A tryptophan lies on one strand of our target, the yippee-like protein, and with a nearby phenylalanine and isoleucine it forms a hydrophobic patch at the site we are looking at. Facing it is a minibinder of 76 residues. All the structures and binding changes here are computed predictions, not experimental observations.

Here is the target: MGRLFLINLEGDFYSCKHCRTHFALEDDVISRSFICRHGMAHLFDKVVNVTFGEKEERMMLSGLKTVVDIFCVACGSILGWRYEVVHEQNQKYKEGKFILEMFKVLGPADNLFLAVQEALAAGSDADD

And here is the starting binder: SDAEILRMALKGNKFSFDALSYEELARVVQLLLDNGYRDHAERYARKMVEDMSPEELEEIMSKFSEEFAELIRRLQ

Here is the predicted structure of the unmutated complex.
């Protein structure tokens, strides 16, 4: 079985709800003002530790797009997509950028909370 | 195009596999209103009200028609 090489992000990051694989930094959020079926989505400049599906043309409510789905490299959860081709001139900022659906991920606040809980657990026997 | 957007919006909940910016969703609502599809416009507008903060809603309402703003206010 091959080895999985994961990029570890430092700072405020988004990660997989299922396996905690790191996907993106808060600093790389382009916009938080997107809505999908299951709630909010964010548009990101850069995402790591994902695999890509096949290029597909999709007629979206925002117009015709060519996209590839993105999946967690570790657990295979579908996370969102990368825009490959955007035809509408006022939407060209999306080209090459990533949508992550927020219900699929742990955000920076979630990860900070977990890190604090883990630190408290690691130090609990030192306090007598 | 507007015609393709209308056709998709009238088919129902197809946007479930699409992420729309708040402004793009508002444009769909406005397009539906402009073409007399008030019931469909209301369904999309309810999603806006459910998911957006009051501050975000006010910003969007300032960018679109008074009919749009009245719809949002009614749903709040």
């Amino acid at each position: 079985m091959g080895r999985l090489f994961l990029i570890n992000l430092e700072g405020d990051f988004y990660s997989c709800k299922h396996c905690r694989t790191h996907f993106a930094l808060e600093d790389d959020v382009i916009s938080r003002s997107f809505i999908c079926r299951h709630g909010m989505a964010h548009l990101f400049d850069k995402v790591v530790n994902v695999t890509f599906g096949e290029k597909e043309e999709r007629m979206m409510l925002s117009g015709l797009k060519t996209v590839v789905d993105i999946f967690c490299v570790a657990c295979g959860s579908i996370l969102g997509w990368r825009y490959e081709v955007v035809h509408e001139q006022n939407q060209k900022y999306k080209e090459g950028k990533f949508i992550l659906e927020m219900f699929k991920v742990l955000g920076p606040a979630d990860n900070l909370f977990l890190a604090v809980q883990e630190a408290l657990a690691a130090g609990s026997d030192a306090d007598d | 195009s507007d015609a393709e957007i209308l056709r998709m919006a009238l088919k129902g909940n197809k946007f479930s596999f699409d992420a729309l910016s708040y402004e793009e969703l508002a444009r769909v609502v406005q397009l539906l209103l402009d073409n007399g599809y008030r019931d469909h416009a209301e369904r999309y507008a309810r999603k806006m009200v459910e998911d957006m903060s009051p501050e975000e809603l006010e910003e969007i309402m300032s960018k679109f028609s008074e009919e749009f703003a009245e719809l949002i206010r009614r749903l709040q």

That tryptophan is Trp81, its companions are Phe34 and Ile99, and binder Ala19 rests against them. Ala19 belongs to a short strand that runs alongside the target, with backbone hydrogen bonds from binder Leu20 to target Ile35 and from binder Tyr22 to target Ser33. The binder also meets a target loop carrying Met60, Leu61 and Ser62. We compare each variant with the incumbent, the best design so far, from which it is made.

## Leu20Tyr and Glu24Ser

We begin with Leu20Tyr and Glu24Ser, and the variant ranks far lower than the starting design. In the incumbent, Leu20 leans on target Leu61 and Ser62, while Glu24, in the second helix, forms a salt bridge with target Lys94. Tyrosine may be too bulky, and serine gives up the charge. The variant has no reliable placement on the target, so both explanations are guesses.

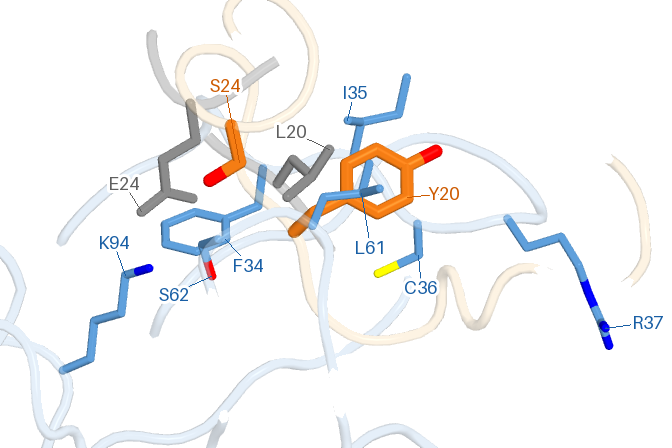
Leu20Tyr and Glu24Ser, with old side chains in gray, new ones in orange, and target residues including Leu61, Ser62 and Lys94 in blue. Dashes in these pictures mark polar contacts in a single prediction; some don't hold up in repeat predictions, and the text doesn't count them.

## Ala19Val

With Ala19Val, the binder is predicted to bind more weakly. Alanine presents just a methyl group to target Phe34, Trp81 and Ile99. A hydrophobic patch might seem to invite more, but valine branches close to the backbone and may not fit. Its own contacts remain uncertain.

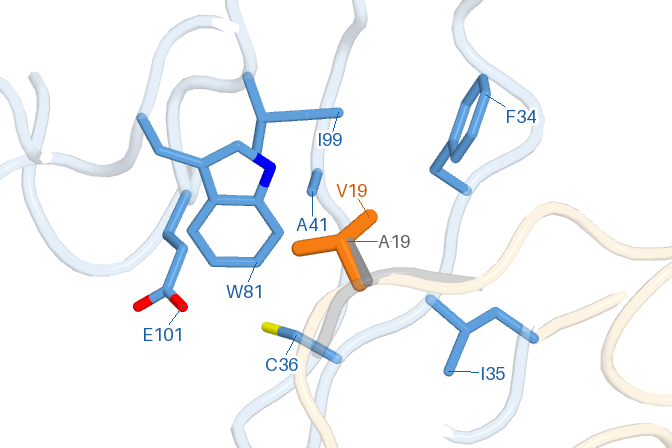
Ala19Val beside target Phe34, Trp81 and Ile99.

## Glu24Gln

Glu24Gln underperforms in silico. Glutamine has nearly the shape of glutamate but is neutral, so it cannot keep the salt bridge to target Lys94. We have no dependable structure of this complex, though such a conservative swap suggests that the charge itself matters.

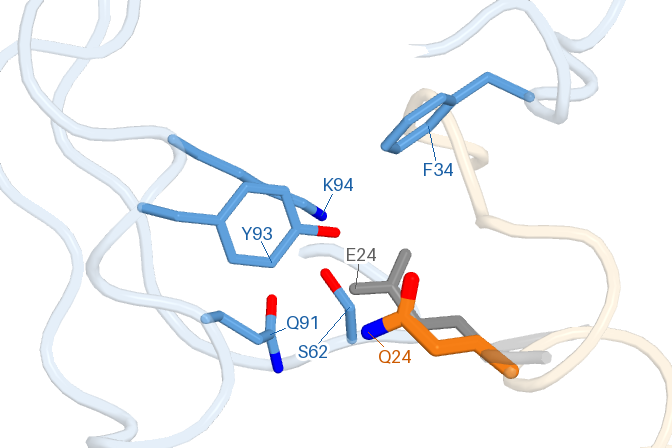
Glu24Gln with target Gln91, Tyr93 and Lys94.

## Tyr22Asp

Next is Tyr22Asp, a predicted loss. At the start of the binder's second helix, Tyr22 lies against target Ser33 and Ile35. Where aspartate would settle is unclear, but a charge is plausibly a poor neighbour for that nonpolar isoleucine.

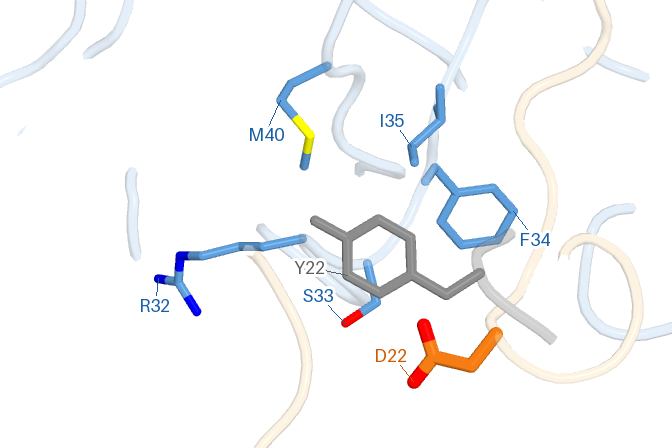
Tyr22Asp near target Ser33, Ile35 and Met40.

## Leu20Asp

The Leu20Asp variant is predicted to bind far worse, and no convincing complex emerges. The incumbent's leucine pairs its backbone with target Ile35 while packing against Leu61 and Ser62. Aspartate removes hydrophobic surface and is costly to bury, which could unsettle the binder's strand.

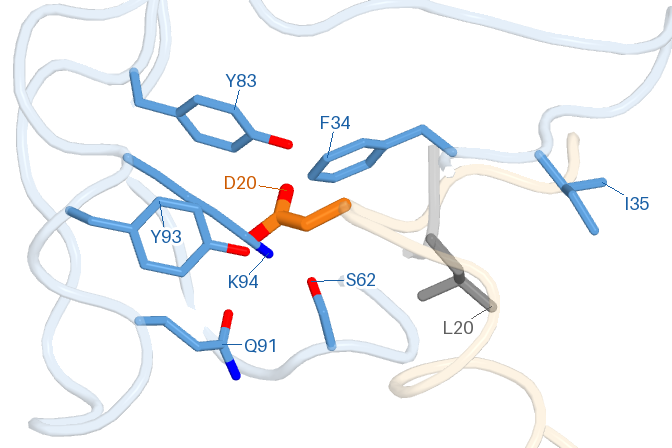
Leu20Asp laid onto the incumbent's pose, with target Phe34, Ile35 and Ser62.

## Asp18Phe

Asp18Phe ranks lower than the incumbent. Asp18 sits in the loop just before the binder's strand, touching target Met60 and hydrogen bonding to the backbone of Ser62. Phenylalanine could suit a methionine, but its ring cannot replace that polar interaction. This may be the cost, although the new arrangement is unresolved.

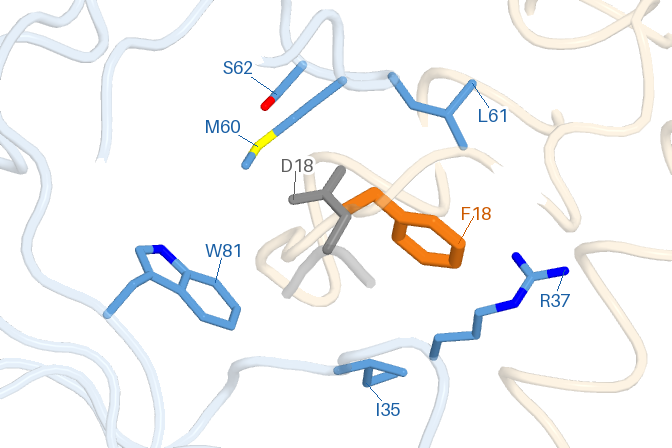
Asp18Phe with target Met60, Ser62 and Trp81.

## Ala19Val and Tyr44Val

Combining Ala19Val with Tyr44Val gives a large predicted loss. Tyr44 reaches from the binder's third helix to target Leu61, and valine may be too short to do so. We cannot trust the variant's modelled contacts, but Ala19Val alone costs less, which suggests that losing the tyrosine adds to the damage.

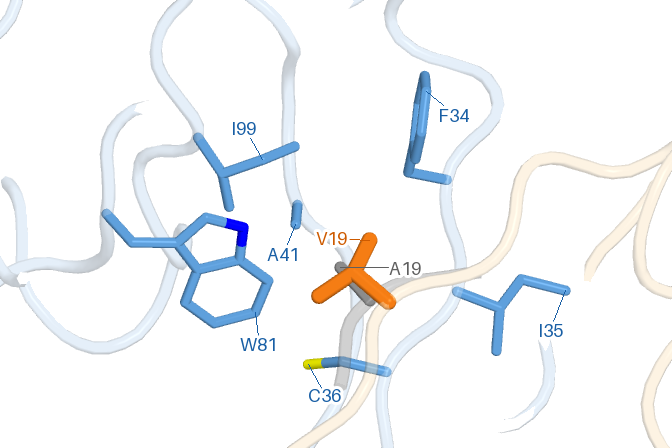
The Ala19Val mutation of this pair, with target Phe34, Trp81 and Ile99.

## Asp18Glu and Glu24Asn

With Asp18Glu and Glu24Asn, predicted binding is much weaker. Lengthening binder residue 18 could misalign its hydrogen bond to target Ser62, and asparagine at 24 has no charge to offer target Lys94. The binding geometry is uncertain, and we cannot divide the blame.

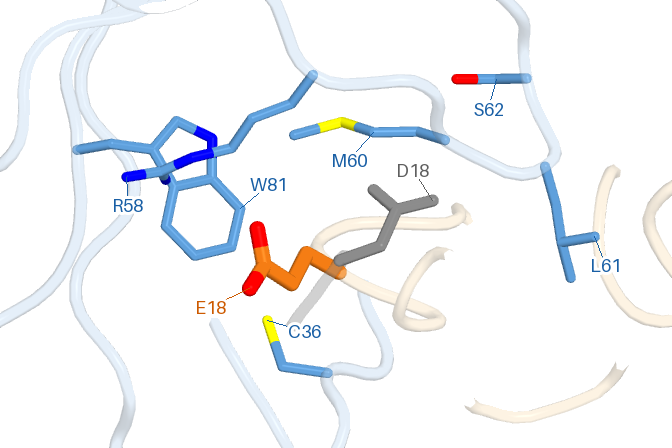
Asp18Glu among target Met60, Leu61 and Ser62.

## Asp18Trp

Asp18Trp is predicted to bind worse. Like phenylalanine, tryptophan puts a large ring where aspartate meets target Met60 and the Ser62 backbone. No trustworthy pose results, but aromatic bulk apparently does not pay here.

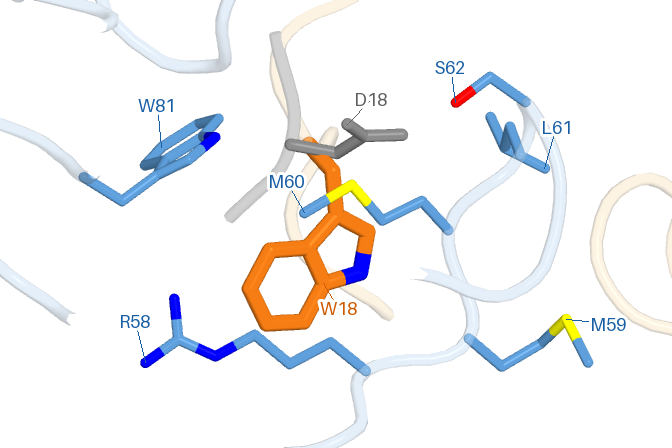
Asp18Trp beside target Met59, Met60, Ser62 and Trp81.

## Asp18Arg and Leu20Ala

Together, Asp18Arg and Leu20Ala underperform by a wide margin in silico. Both original residues touch the target loop from Met60 to Ser62. One mutation brings a long, oppositely charged side chain, and the other trims away hydrophobic surface. Either could explain why the variant finds no clear seat on the target.

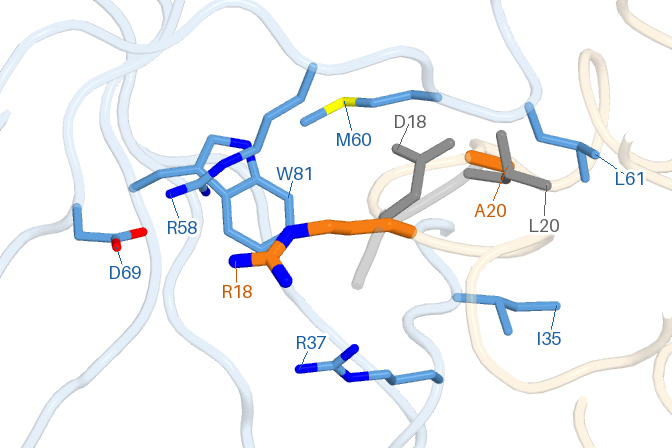
Asp18Arg and Leu20Ala with target Ile35, Met60, Leu61 and Trp81.

## Ala19His

Now Ala19His, which ranks far lower. A polar ring replaces the methyl group facing target Phe34, Trp81 and Ile99, and the complex is no longer well defined. Taken with valine, this suggests a tight space that penalizes larger occupants.

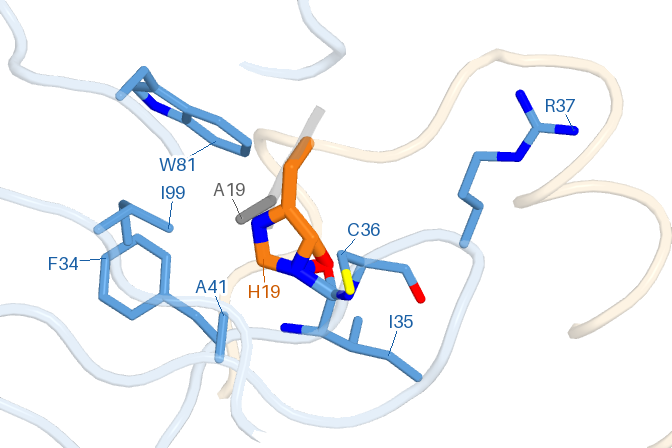
Ala19His with target Phe34, Trp81 and Ile99.

## Ile5Phe and Tyr22Val

The variant carrying Ile5Phe and Tyr22Val ranks about level with the incumbent, and neither mutation is kept. Val22 preserves the backbone bond to target Ser33 and the packing against Ser33 and Ile35, so the aromatic ring looks dispensable. In the first helix, Ile5 only grazes target Leu61, whereas Phe5 rests on Ser62, and binder Met8 loses touch with target Met60. These changes may cancel, or each may matter little.

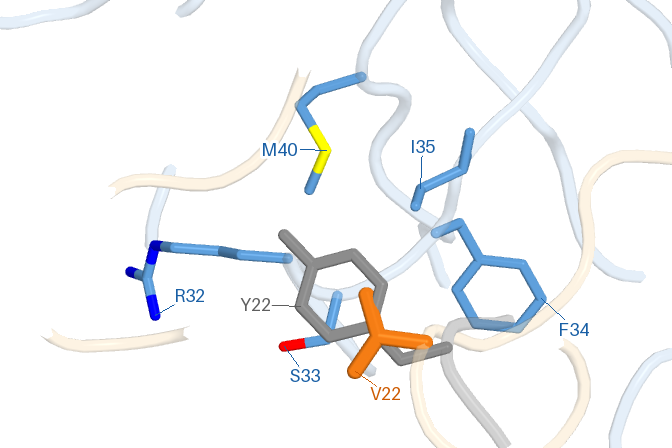
Tyr22Val alongside target Ser33, Phe34 and Ile35.

## Phe15Ile and Leu25Lys

For Phe15Ile with Leu25Lys, the predicted loss is large. Binder Phe15, in a loop, just brushes target Arg37, and Leu25, in the second helix, hardly reaches target Ile35. Those contacts do not explain the result, and the variant offers no reliable ones. Perhaps the mutations disturb the binder's own fold.

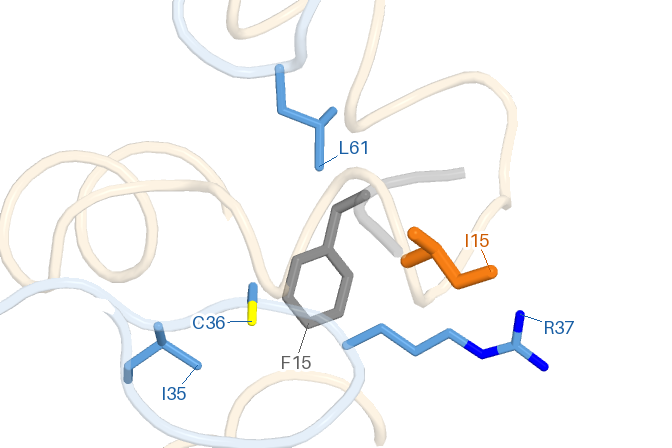
Phe15Ile superimposed on the incumbent's pose, with target Ile35, Arg37 and Leu61.

## Ala9Arg and Ala19Val

Pairing Ala9Arg with Ala19Val gives a variant that ranks lower. Ala9, in the binder's first helix, has only marginal contact with target Leu61, and we cannot say where arginine goes. The outcome resembles Ala19Val alone, so arginine does not appear to offset the suspected crowding near target Trp81.

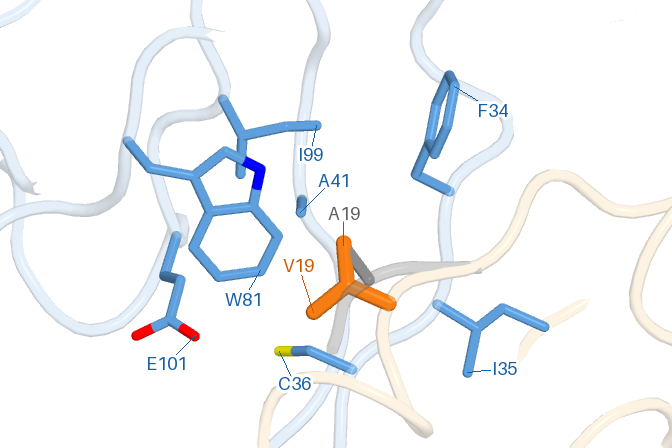
Ala19Val in this variant, with target Phe34, Trp81 and Ile99.

## Glu24Asn and Val28Phe

A binder with Glu24Asn and Val28Phe is predicted to bind far more weakly. Both mutations lie in the second helix. Asparagine forfeits the salt bridge to target Lys94, while phenylalanine adds bulk where valine lightly touches target Leu61. Lost charge and crowding are both plausible, but the pose is too uncertain to tell.

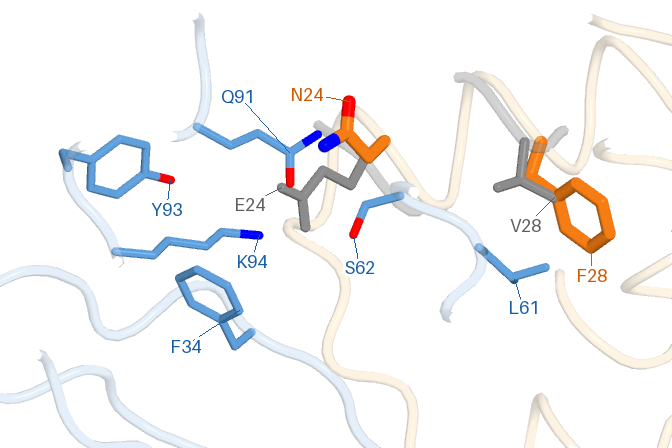
Glu24Asn and Val28Phe with target Leu61, Ser62 and Lys94.

## Asp51Phe

Asp51Phe outperforms the starting design in silico and becomes the incumbent. In this binder loop, aspartate touches target Ile35; phenylalanine keeps that contact and extends to Gly39 and Met40. A nonpolar ring probably suits this surface better than a carboxylate does.

Other contacts shift too. Binder Met8 gains target Leu61, binder Lys47 and Met52 come away from target Ile35, and Lys47 loses its hydrogen bond to the backbone of target Cys36. Notice that a design can improve overall while giving up individual interactions.

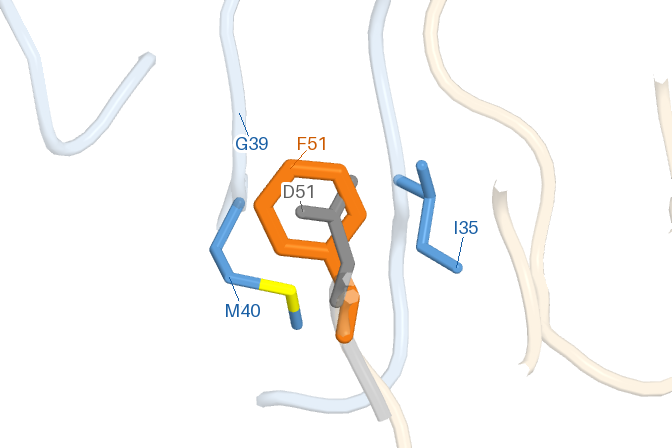
Asp51Phe with target Ile35, Gly39 and Met40.

## Met8Arg and Asp18Gly

Adding Met8Arg and Asp18Gly gives a variant predicted to bind much more tightly, and both join Phe51 in the incumbent. From the first helix, Met8 lies against target Met59, Met60 and Leu61. Arg8 still packs against Met59 and Leu61, and it hydrogen bonds to the backbone of Met60 and Leu61. Arginine suits such a loop, having a hydrocarbon stem for packing and a tip that donates to carbonyls.

Binder Asp18, which by this stage touches target Met60 and Trp81, becomes a glycine with only glancing contacts. Meanwhile, binder Ser16 gains a backbone hydrogen bond with target Leu61, and Ala19 loses its contact with target Phe34. Glycine may let the loop settle in a way the larger replacements cannot. Neither mutation is tested alone, so the credit belongs to the pair.

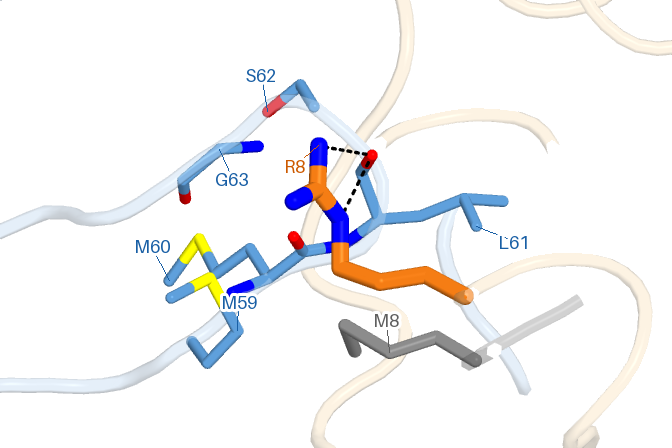
Met8Arg beside target Met59, Met60, Leu61 and Ser62.

## Leu20Ala

On this background, Leu20Ala ranks lower, and leucine stays. Alanine retains the backbone bond to target Ile35 but loses the packing against Leu61 and Ser62. Binder Arg8 also stops packing against Leu61. New contacts, from binder Phe17 to target Leu61 and from Phe51 to target His38, apparently fail to compensate. The leucine side chain seems to contribute something beyond strand pairing.

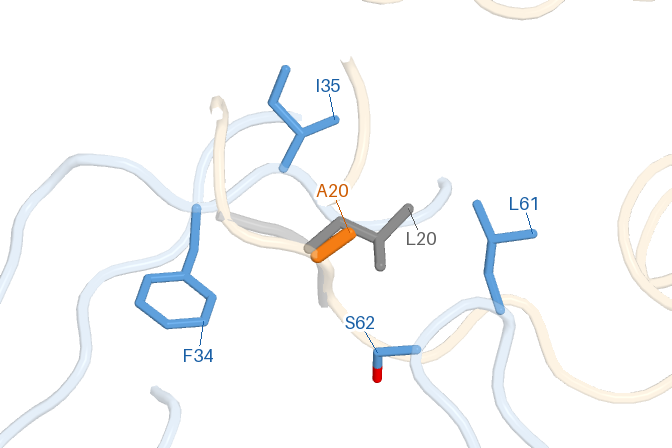
Leu20Ala with target Ile35, Leu61 and Ser62.

## What the target asks for

The best design overall carries Met8Arg, Asp18Gly and Asp51Phe. It ranks far higher than the start, and its interface is modelled with confidence.

Here is its sequence: SDAEILRRALKGNKFSFGALSYEELARVVQLLLDNGYRDHAERYARKMVEFMSPEELEEIMSKFSEEFAELIRRLQ

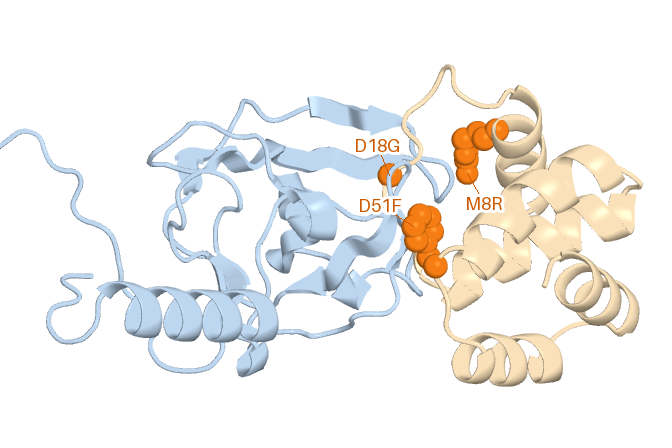
The whole final complex, with the target in pale blue, the binder in pale orange and the side chains that differ from the start as orange spheres.

The predictions favor a short binder strand held by backbone bonds from positions 20 and 22 to target Ile35 and Ser33. They favor a small alanine at 19, facing target Trp81 and Ile99, and leucine at 20, against Leu61 and Ser62. Position 22 appears to accept tyrosine or valine, while glutamate at 24 supplies the charge for target Lys94.

Around that core, the favored binder has phenylalanine at 51, covering target Ile35, Gly39 and Met40. It combines arginine at 8 with glycine at 18, and both Arg8 and Ser16 hydrogen bond to the backbone of the target's Leu61 loop. Binder Tyr44 and Val28 pack against that same leucine, and Phe15 and Leu25 also seem worth keeping, although the evidence for these residues comes from paired mutations.

What the predictions disfavor is added bulk at 18 or 19, aspartate at 20 or 22, a shortened side chain at 20, and the loss of negative charge at 24.